The starting design is a 94-residue helical minibinder that lies against a GntR family transcriptional regulator from Mesorhizobium, mainly through its first and fourth helices.

Target: MGSPATIRSTGAEGITRLVSEESLSMEGPKTIKAPSLERSDLEEITNIRVNLEGWAAQLAAGNASTSFIRELEQHHLVYCAHRRARDSKAKMVANAKFHFTLYAQSKTPRLLAIIDNLWVTIGPTLGLLANRGFDDNDGERFHEAAIAALKERNAAAVQAAIVNDILTARLKILQILKPE

Starting design: MTKEQLLAWAGLESMEDDLDRLEEAFAALSPEQRSSLAGQKIMGEAKHNIMLVVMKYGLSADEDTPEEDREKAEREVREIMERAIERLRELRRQ

Modelled complex:
Amino acid sequence: MGSPATIRSTGAEGITRLVSEESLSMEGPKTIKAPSLERSDLEEITNIRVNLEGWAAQLAAGNASTSFIRELEQHHLVYCAHRRARDSKAKMVANAKFHFTLYAQSKTPRLLAIIDNLWVTIGPTLGLLANRGFDDNDGERFHEAAIAALKERNAAAVQAAIVNDILTARLKILQILKPE
Amino acid sequence: MTKEQLLAWAGLESMEDDLDRLEEAFAALSPEQRSSLAGQKIMGEAKHNIMLVVMKYGLSADEDTPEEDREKAEREVREIMERAIERLRELRRQ
């Protein structure tokens, strides 16, 4: 009988590593298996994401500067170029860079660390799922809405753009996981 | 997800020795430095950048990746870990 797959943590989570056992005691050769992402995990994690990332986006609007907005626009342009080239992997990396550039402007390092852990948990899986089947321009639309809202200093609209981006992506991923 | 779990998810278990070296460098910090924002930031940024490499090459333990791409990904992950080790050693000297 093994411990949960998360029991061997890095040194950043050193206490977790000391007190946890990886799928220890499971039969046969034991390797650490990558966590599978269940539908309920996706829903829970994205509910947390909309709250925390929405908050970071709202705070970022209060700190927005011309140079920050230009940097964000550059990540968005890279995202769009990769989408048009149908390079889903590079598109997803550019998307991550867009989001984390935005959230870093919140100037809340502990919030950013929490958000980062959520992305590490689901981001690679979402990348693989996106590679398998869908390309749409919702991400472009939500990036553009966020940028427009930043230029207007409309913190609520920045928050809404990010929340809608996350929820729309979740809806599409859920359709892929259960295609009926 | 921990760094170890991310590497396993990506099929990068071959990099266990590199991860051990990174973790040893972190463990060599004082308890105060390990819990500090500076120490946590170094380790968190390493994990974030590894995630980006995993996404860049589409790595997964359950999928075949061209050998050339896997070798590039391993080199990039090693570079990330080596940079983090150097930053941890610099922090320890403070």
């Amino acid at each position: 009988m093994g411990s949960p797959a998360t029991i061997r943590s890095t040194g950043a989570e050193g206490i977790t590593r000391l007190v946890s056992e990886e799928s220890l005691s499971m039969e046969g050769p034991k390797t650490i298996k990558a966590p599978s992402l269940e539908r309920s995990d996706l829903e829970e994690i994205t509910n947390i994401r909309v709250n925390l990332e929405g908050w970071a986006a709202q705070l970022a609007a209060g700190n927005a500067s011309t140079s920050f907005i230009r940097e964000l626009e550059q990540h968005h342009l890279v995202y769009c170029a990769h989408r048009r080239a149908r390079d889903s992997k590079a598109k997803m990396v550019a998307n991550a860079k867009f989001h984390f550039t935005l959230y870093a402007q919140s100037k809340t390092p502990r919030l950013l660390a929490i958000i980062d852990n959520l992305w590490v948990t689901i981001g690679p899986t979402l990348g693989l799922l996106a590679n398998r089947g869908f390309d749409d321009n919702d991400g472009e639309r939500f990036h553009e809405a966020a940028i427009a809202a930043l230029k207007e200093r409309n913190a609520a609209a920045v928050q809404a753009a990010i929340v809608n981006d996350i929820l729309t992506a979740r809806l599409k991923i859920l359709q892929i996981l259960k295609p009926e | 997800m921990t760094k170890e779990q991310l590497l396993a998810w990506a099929g990068l278990e071959s990099m266990e020795d590199d991860l051990d070296r990174l973790e040893e460098a972190f463990a060599a910090l004082s308890p105060e430095q390990r819990s500090s924002l500076a120490g946590q930031k170094i380790m968190g940024e390493a994990k974030h950048n590894i995630m980006l490499v995993v996404m860049k090459y589409g790595l997964s333990a359950d999928e075949d990746t061209p050998e050339e791409d896997r070798e590039k990904a391993e080199r990039e992950v090693r570079e990330i870990m080596e940079r983090a080790i150097e930053r941890l050693r610099e922090l320890r000297r403070q």

All structures and binding effects here are model predictions, and experiments might show otherwise.

The binder's M1 rests on target P35, V120 and T121, while W9 in helix 1 meets target A34, P124, T125 and L128. On helix 4, H48 hydrogen-bonds to target D116, and M51 covers target W119, V120 and P124. Loop residue E63 forms a salt bridge with target R132.

Each trial modifies the reference, the best design so far, and is compared with it. Residues belong to the binder unless marked as the target's.

## Trial 1: Y57D

Y57 in helix 4 only grazes target K89. What does Y57D do?

Prediction: The variant is far less likely to bind, by the model. D57 has no stable contact, and the binder adopts a different pose. The ring may support the binder's own structure.

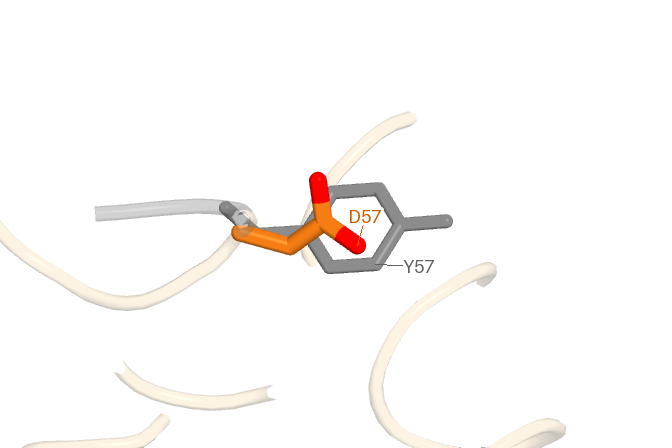
Y57D, with the old binder overlaid on the new pose; close-ups show old side chains gray, new ones orange and target residues, when near enough, blue. Throughout, dashed lines are the polar contacts of just the one model drawn; the text goes by what most predictions agree on, which may be fewer bonds.

## Trial 2: Q5T

Q5 in helix 1 brushes target T6, I7 and I32. How does Q5T fare?

Prediction: It is predicted to be strongly deleterious. The pose shifts, T5 holds no contact, and W9 leaves target T125 and L128. A β-branched residue may suit this helix poorly.

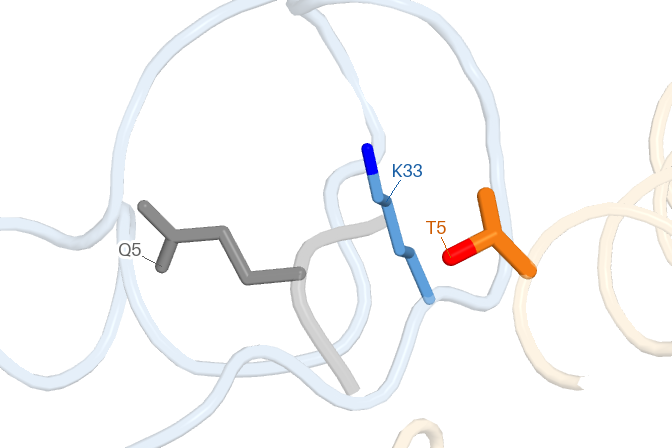
Q5T near target K33, with the old binder overlaid on the new pose.

## Trial 3: M1K

Besides its nonpolar contacts, terminal M1 makes a backbone hydrogen bond to target T121. What follows from M1K?

Prediction: By the model, binding becomes less likely. K1 loses those contacts and merely skims target G14, suggesting that a charge fits badly around target P35 and V120.

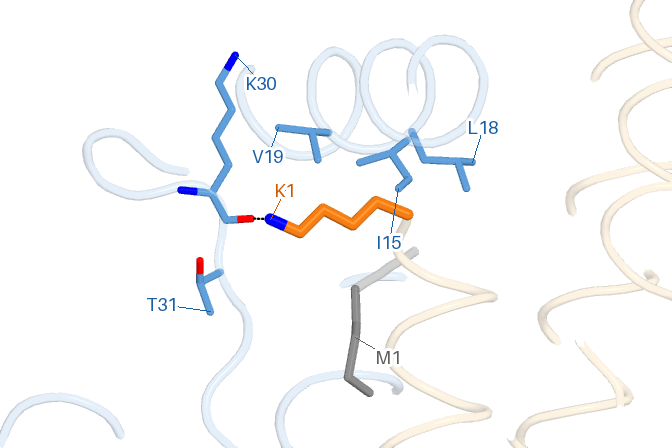
M1K with target I15, L18 and V19, the old binder overlaid on the new pose.

## Trial 4: A8I

A8 in helix 1 sits against target I32. What is the effect of A8I?

Prediction: A strongly deleterious effect is predicted. I8 adds target A34, but the pose shifts and both M1 and W9 lose contacts. The extra bulk probably displaces them.

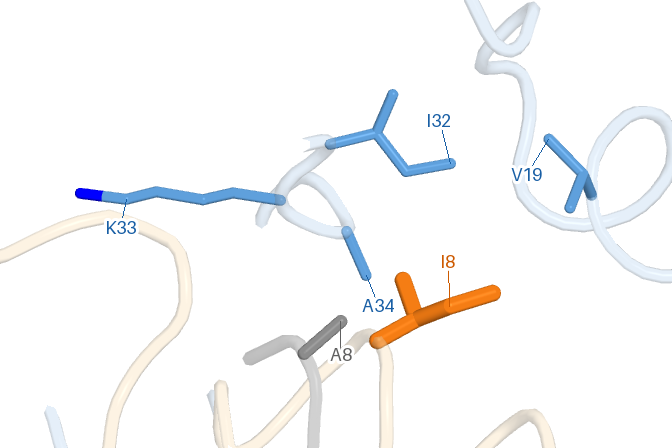
A8I beside target V19, I32, K33 and A34.

## Trial 5: K3F

K3 in helix 1 has no lasting target contact. Does K3F matter?

Prediction: K3F is predicted to be beneficial and enters the reference. F3 also lacks a partner, but in the shifted pose M1 gains a backbone hydrogen bond to target N117. The benefit appears indirect.

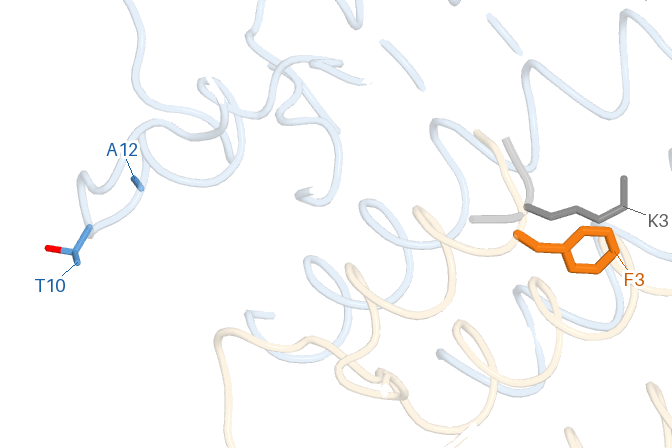
K3F with target T10 and A12.

## Trial 6: T2V

T2, in the N-terminal loop, holds no stable contact. What happens with T2V?

Prediction: The design is less likely to bind, by the model. V2 settles on target V120, while M1 loses target N117, V120 and T121. The two neighbours may compete for one patch.

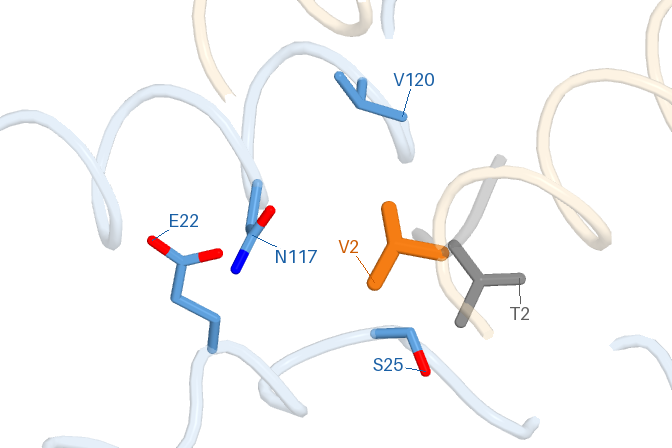
T2V among target E22, S25, N117 and V120.

## Trial 7: N-terminus and helix 4

In helix 4, L52 meets target K97, M55 meets target M92 and G123, and Y57 grazes target K89; T2 has no partner. How do T2V, L52F, M55E and Y57F fare together?

Prediction: The set is predicted to be strongly deleterious. No reliable pose emerges, so contacts cannot be read. Burying a charge at position 55 could be costly, but this trial cannot assign blame.

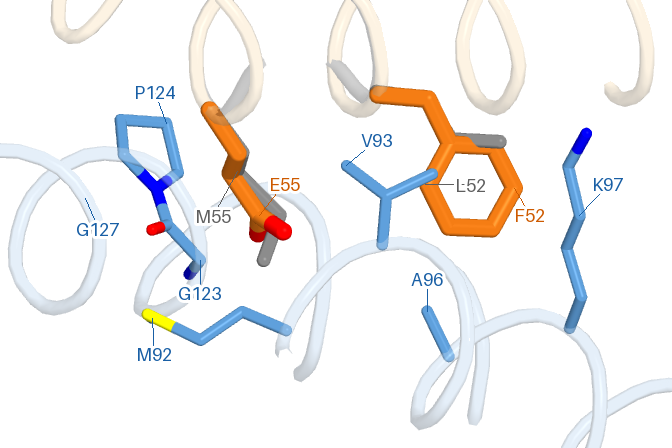
M55E and L52F near target M92, A96, K97 and G123, with the variant overlaid on the earlier pose.

## Trial 8: G44R

G44 in helix 4 lies just within reach of target D116. What does G44R change?

Prediction: Binding is more likely, by the model, and G44R joins K3F in the reference. R44 lies along target L112, A113 and D116, forming a salt bridge with D116. Arginine plausibly fills a gap while complementing the acid.

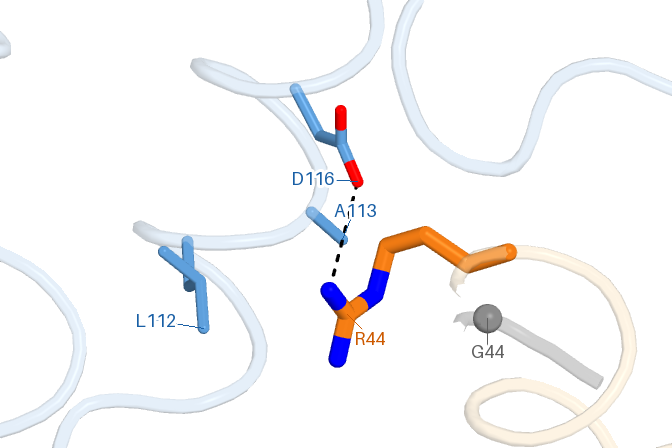
G44R with target L112, A113 and D116.

## Trial 9: E4K

E4 in helix 1 lightly touches target I32. What comes of the charge reversal E4K?

Prediction: It is predicted to be neutral and is not kept. K4 touches target I32 just as lightly, so charge seems unimportant here.

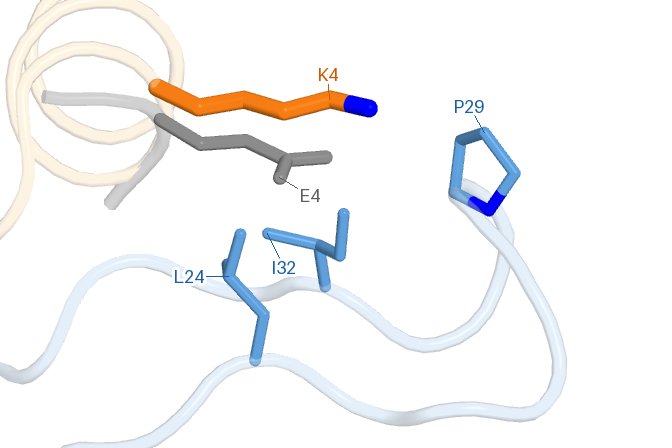
E4K near target L24, P29 and I32.

## Trial 10: Helix 4 and E63

L37 rests on target P109 and R110, Q40 has no partner, and R44 pairs with target D116. E63 engages target L128, N131 and R132. What do L37E, Q40R, R44K and E63W do?

Prediction: Together they make binding far less likely, by the model. E37 and R40 hold no contacts, K44 only brushes target D116, and W63 lies on target L128 and R132. Losing both salt bridges probably contributes, though no substitution is isolated.

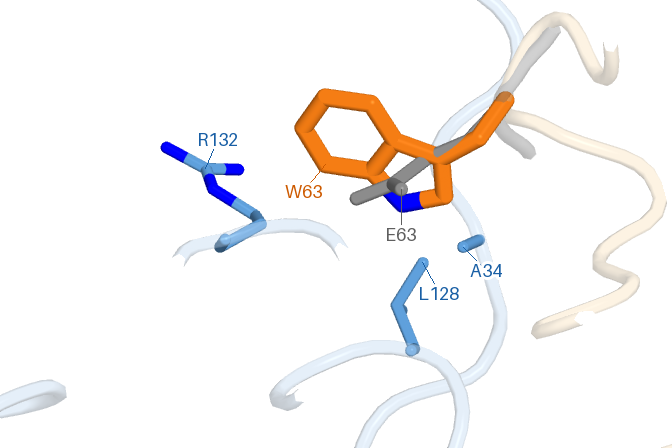
E63W with target A34, L128 and R132, the old binder overlaid on the new pose.

## Trial 11: N-terminal region and loop

T2 lacks a partner, and L6 in helix 1 skims target V120 and P124. G58 and E63 both hydrogen-bond to target N131, and E63 pairs with target R132. What follows from T2A, L6I, G58P and E63R?

Prediction: This combination is predicted to be strongly deleterious. I6 meets target V120, but A2 and R63 have no stable contacts, and P58 only grazes target G127. Proline may distort the loop, and target R132 may repel R63.

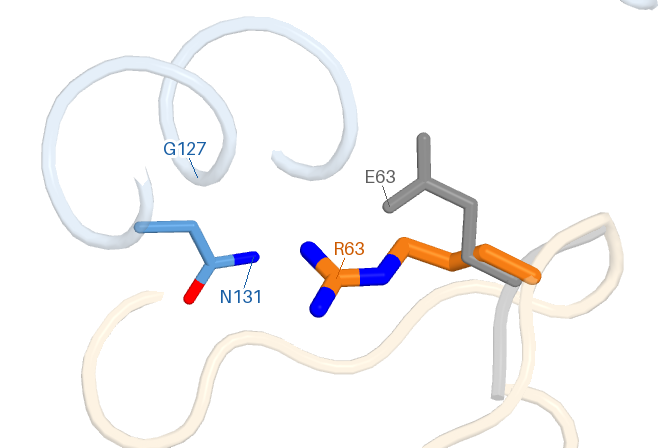
E63R near target G127 and N131, with the old binder overlaid on the new pose.

## Trial 12: Helix 4 and its following loop

L37, L52 and E63 contact target P109 and R110, K97, and the R132 region respectively, while Y57 brushes target K89. How do L37I, L52Q, Y57F and E63R perform?

Prediction: By the model, the variant is far less likely to bind. I37 keeps only target P109, while Q52, F57 and R63 make glancing contacts. The loop again loses its bonds to target N131 and R132, a plausible but unseparated cause.

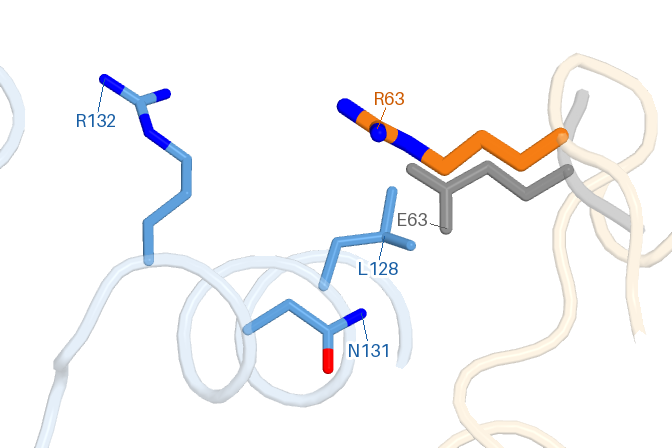
E63R with target L128, N131 and R132.

## Trial 13: A8E

A8 now only skims target I32. What does A8E bring?

Prediction: The substitution is predicted to be neutral, so alanine stays. The pose shifts and E8 brushes target A34. Flexible glutamate may turn aside where isoleucine cannot, suggesting that shape matters more than size alone.

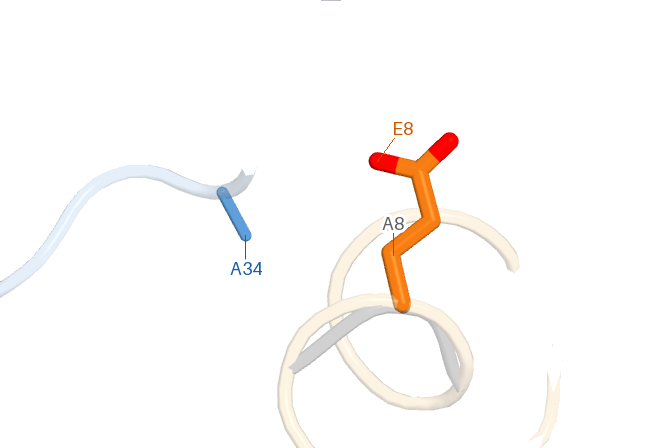
A8E beside target A34, with the old binder overlaid on the new pose.

## Trial 14: L52F

L52 leans on target K97. What does L52F do alone?

Prediction: It is predicted to be strongly deleterious. F52 meets target A96 instead. The ring may fit less well than leucine, though the contacts do not explain so large an effect.

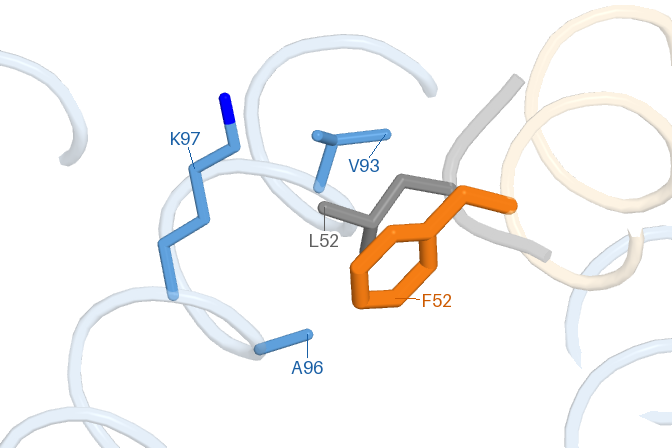
L52F with target V93, A96 and K97.

## Trial 15: Helices 1 and 4

W9 touches target A34, P124, T125 and L128. H48 meets target F100 and hydrogen-bonds to target D116, while E45 and N49 lack partners. What results from W9F, E45L, H48R and N49D?

Prediction: The set is predicted to be beneficial and is carried forward. F9 keeps all but target T125, L45 grazes target D116, and D49 stays unpartnered. R48 retains target F100 and forms a salt bridge with target D116. That pairing may help, but the credit cannot be divided.

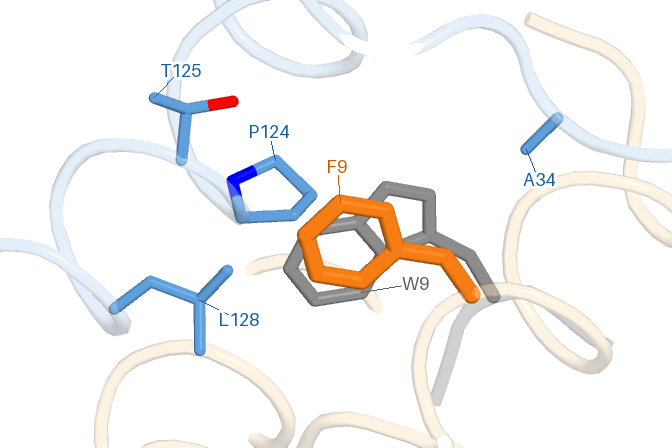
W9F among target A34, P124, T125 and L128.

## Trial 16: E4K revisited

E4 has no stable contact in this reference. How does E4K fare here?

Prediction: Binding is about equally likely, by the model, and the reference stands. K4 finds no partner either, consistent with a position outside the interface.

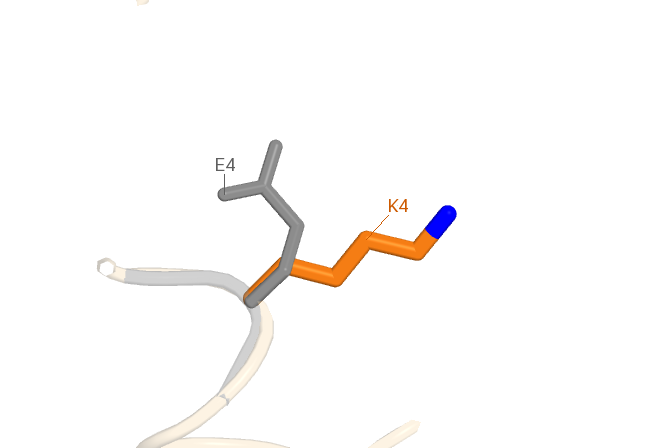
E4K, with the old binder overlaid on the new pose and no target residue near enough to draw.

## The resulting design

The best design comes from trial 15 and carries K3F, W9F, G44R, E45L, H48R and N49D. By the model, it is far more likely to bind than the start, and its interface is confidently predicted.

Final design: MTFEQLLAFAGLESMEDDLDRLEEAFAALSPEQRSSLAGQKIMRLAKRDIMLVVMKYGLSADEDTPEEDREKAEREVREIMERAIERLRELRRQ

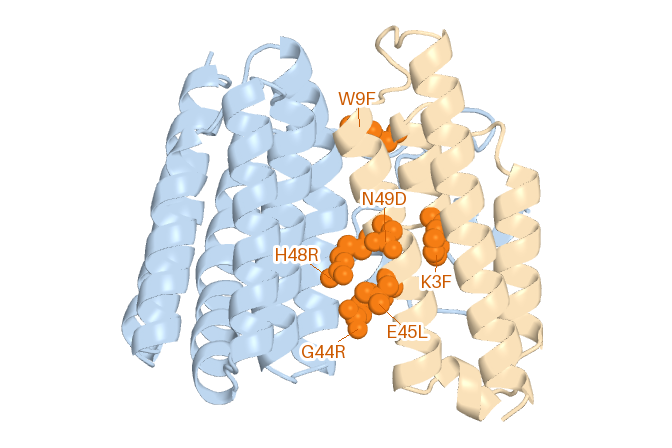
The final complex, with the target pale blue, the binder pale orange and substituted side chains as orange spheres.

The predictions favor nonpolar side chains over the target's stretch from W119 to L128, supplied by M1, F9, M51, V54 and M55. Leucines extend the interface, L52 at target K97 and F100, and L37 at target P109 and R110. Phenylalanine at position 3 seems to help indirectly.

They also favor complementary charges: arginine at 44, and possibly 48, facing target D116, and glutamate at 63 facing target R132, with G58 bonding to target N131. Among these, only R44 is supported by a single substitution.

The predictions argue against lysine at 1, valine at 2, threonine at 5, isoleucine at 8, phenylalanine at 52, aspartate at 57, and combinations that remove the salt bridges. Near the N-terminus, they favor preserving the contacts of positions 1 and 9 over adding new ones that displace them.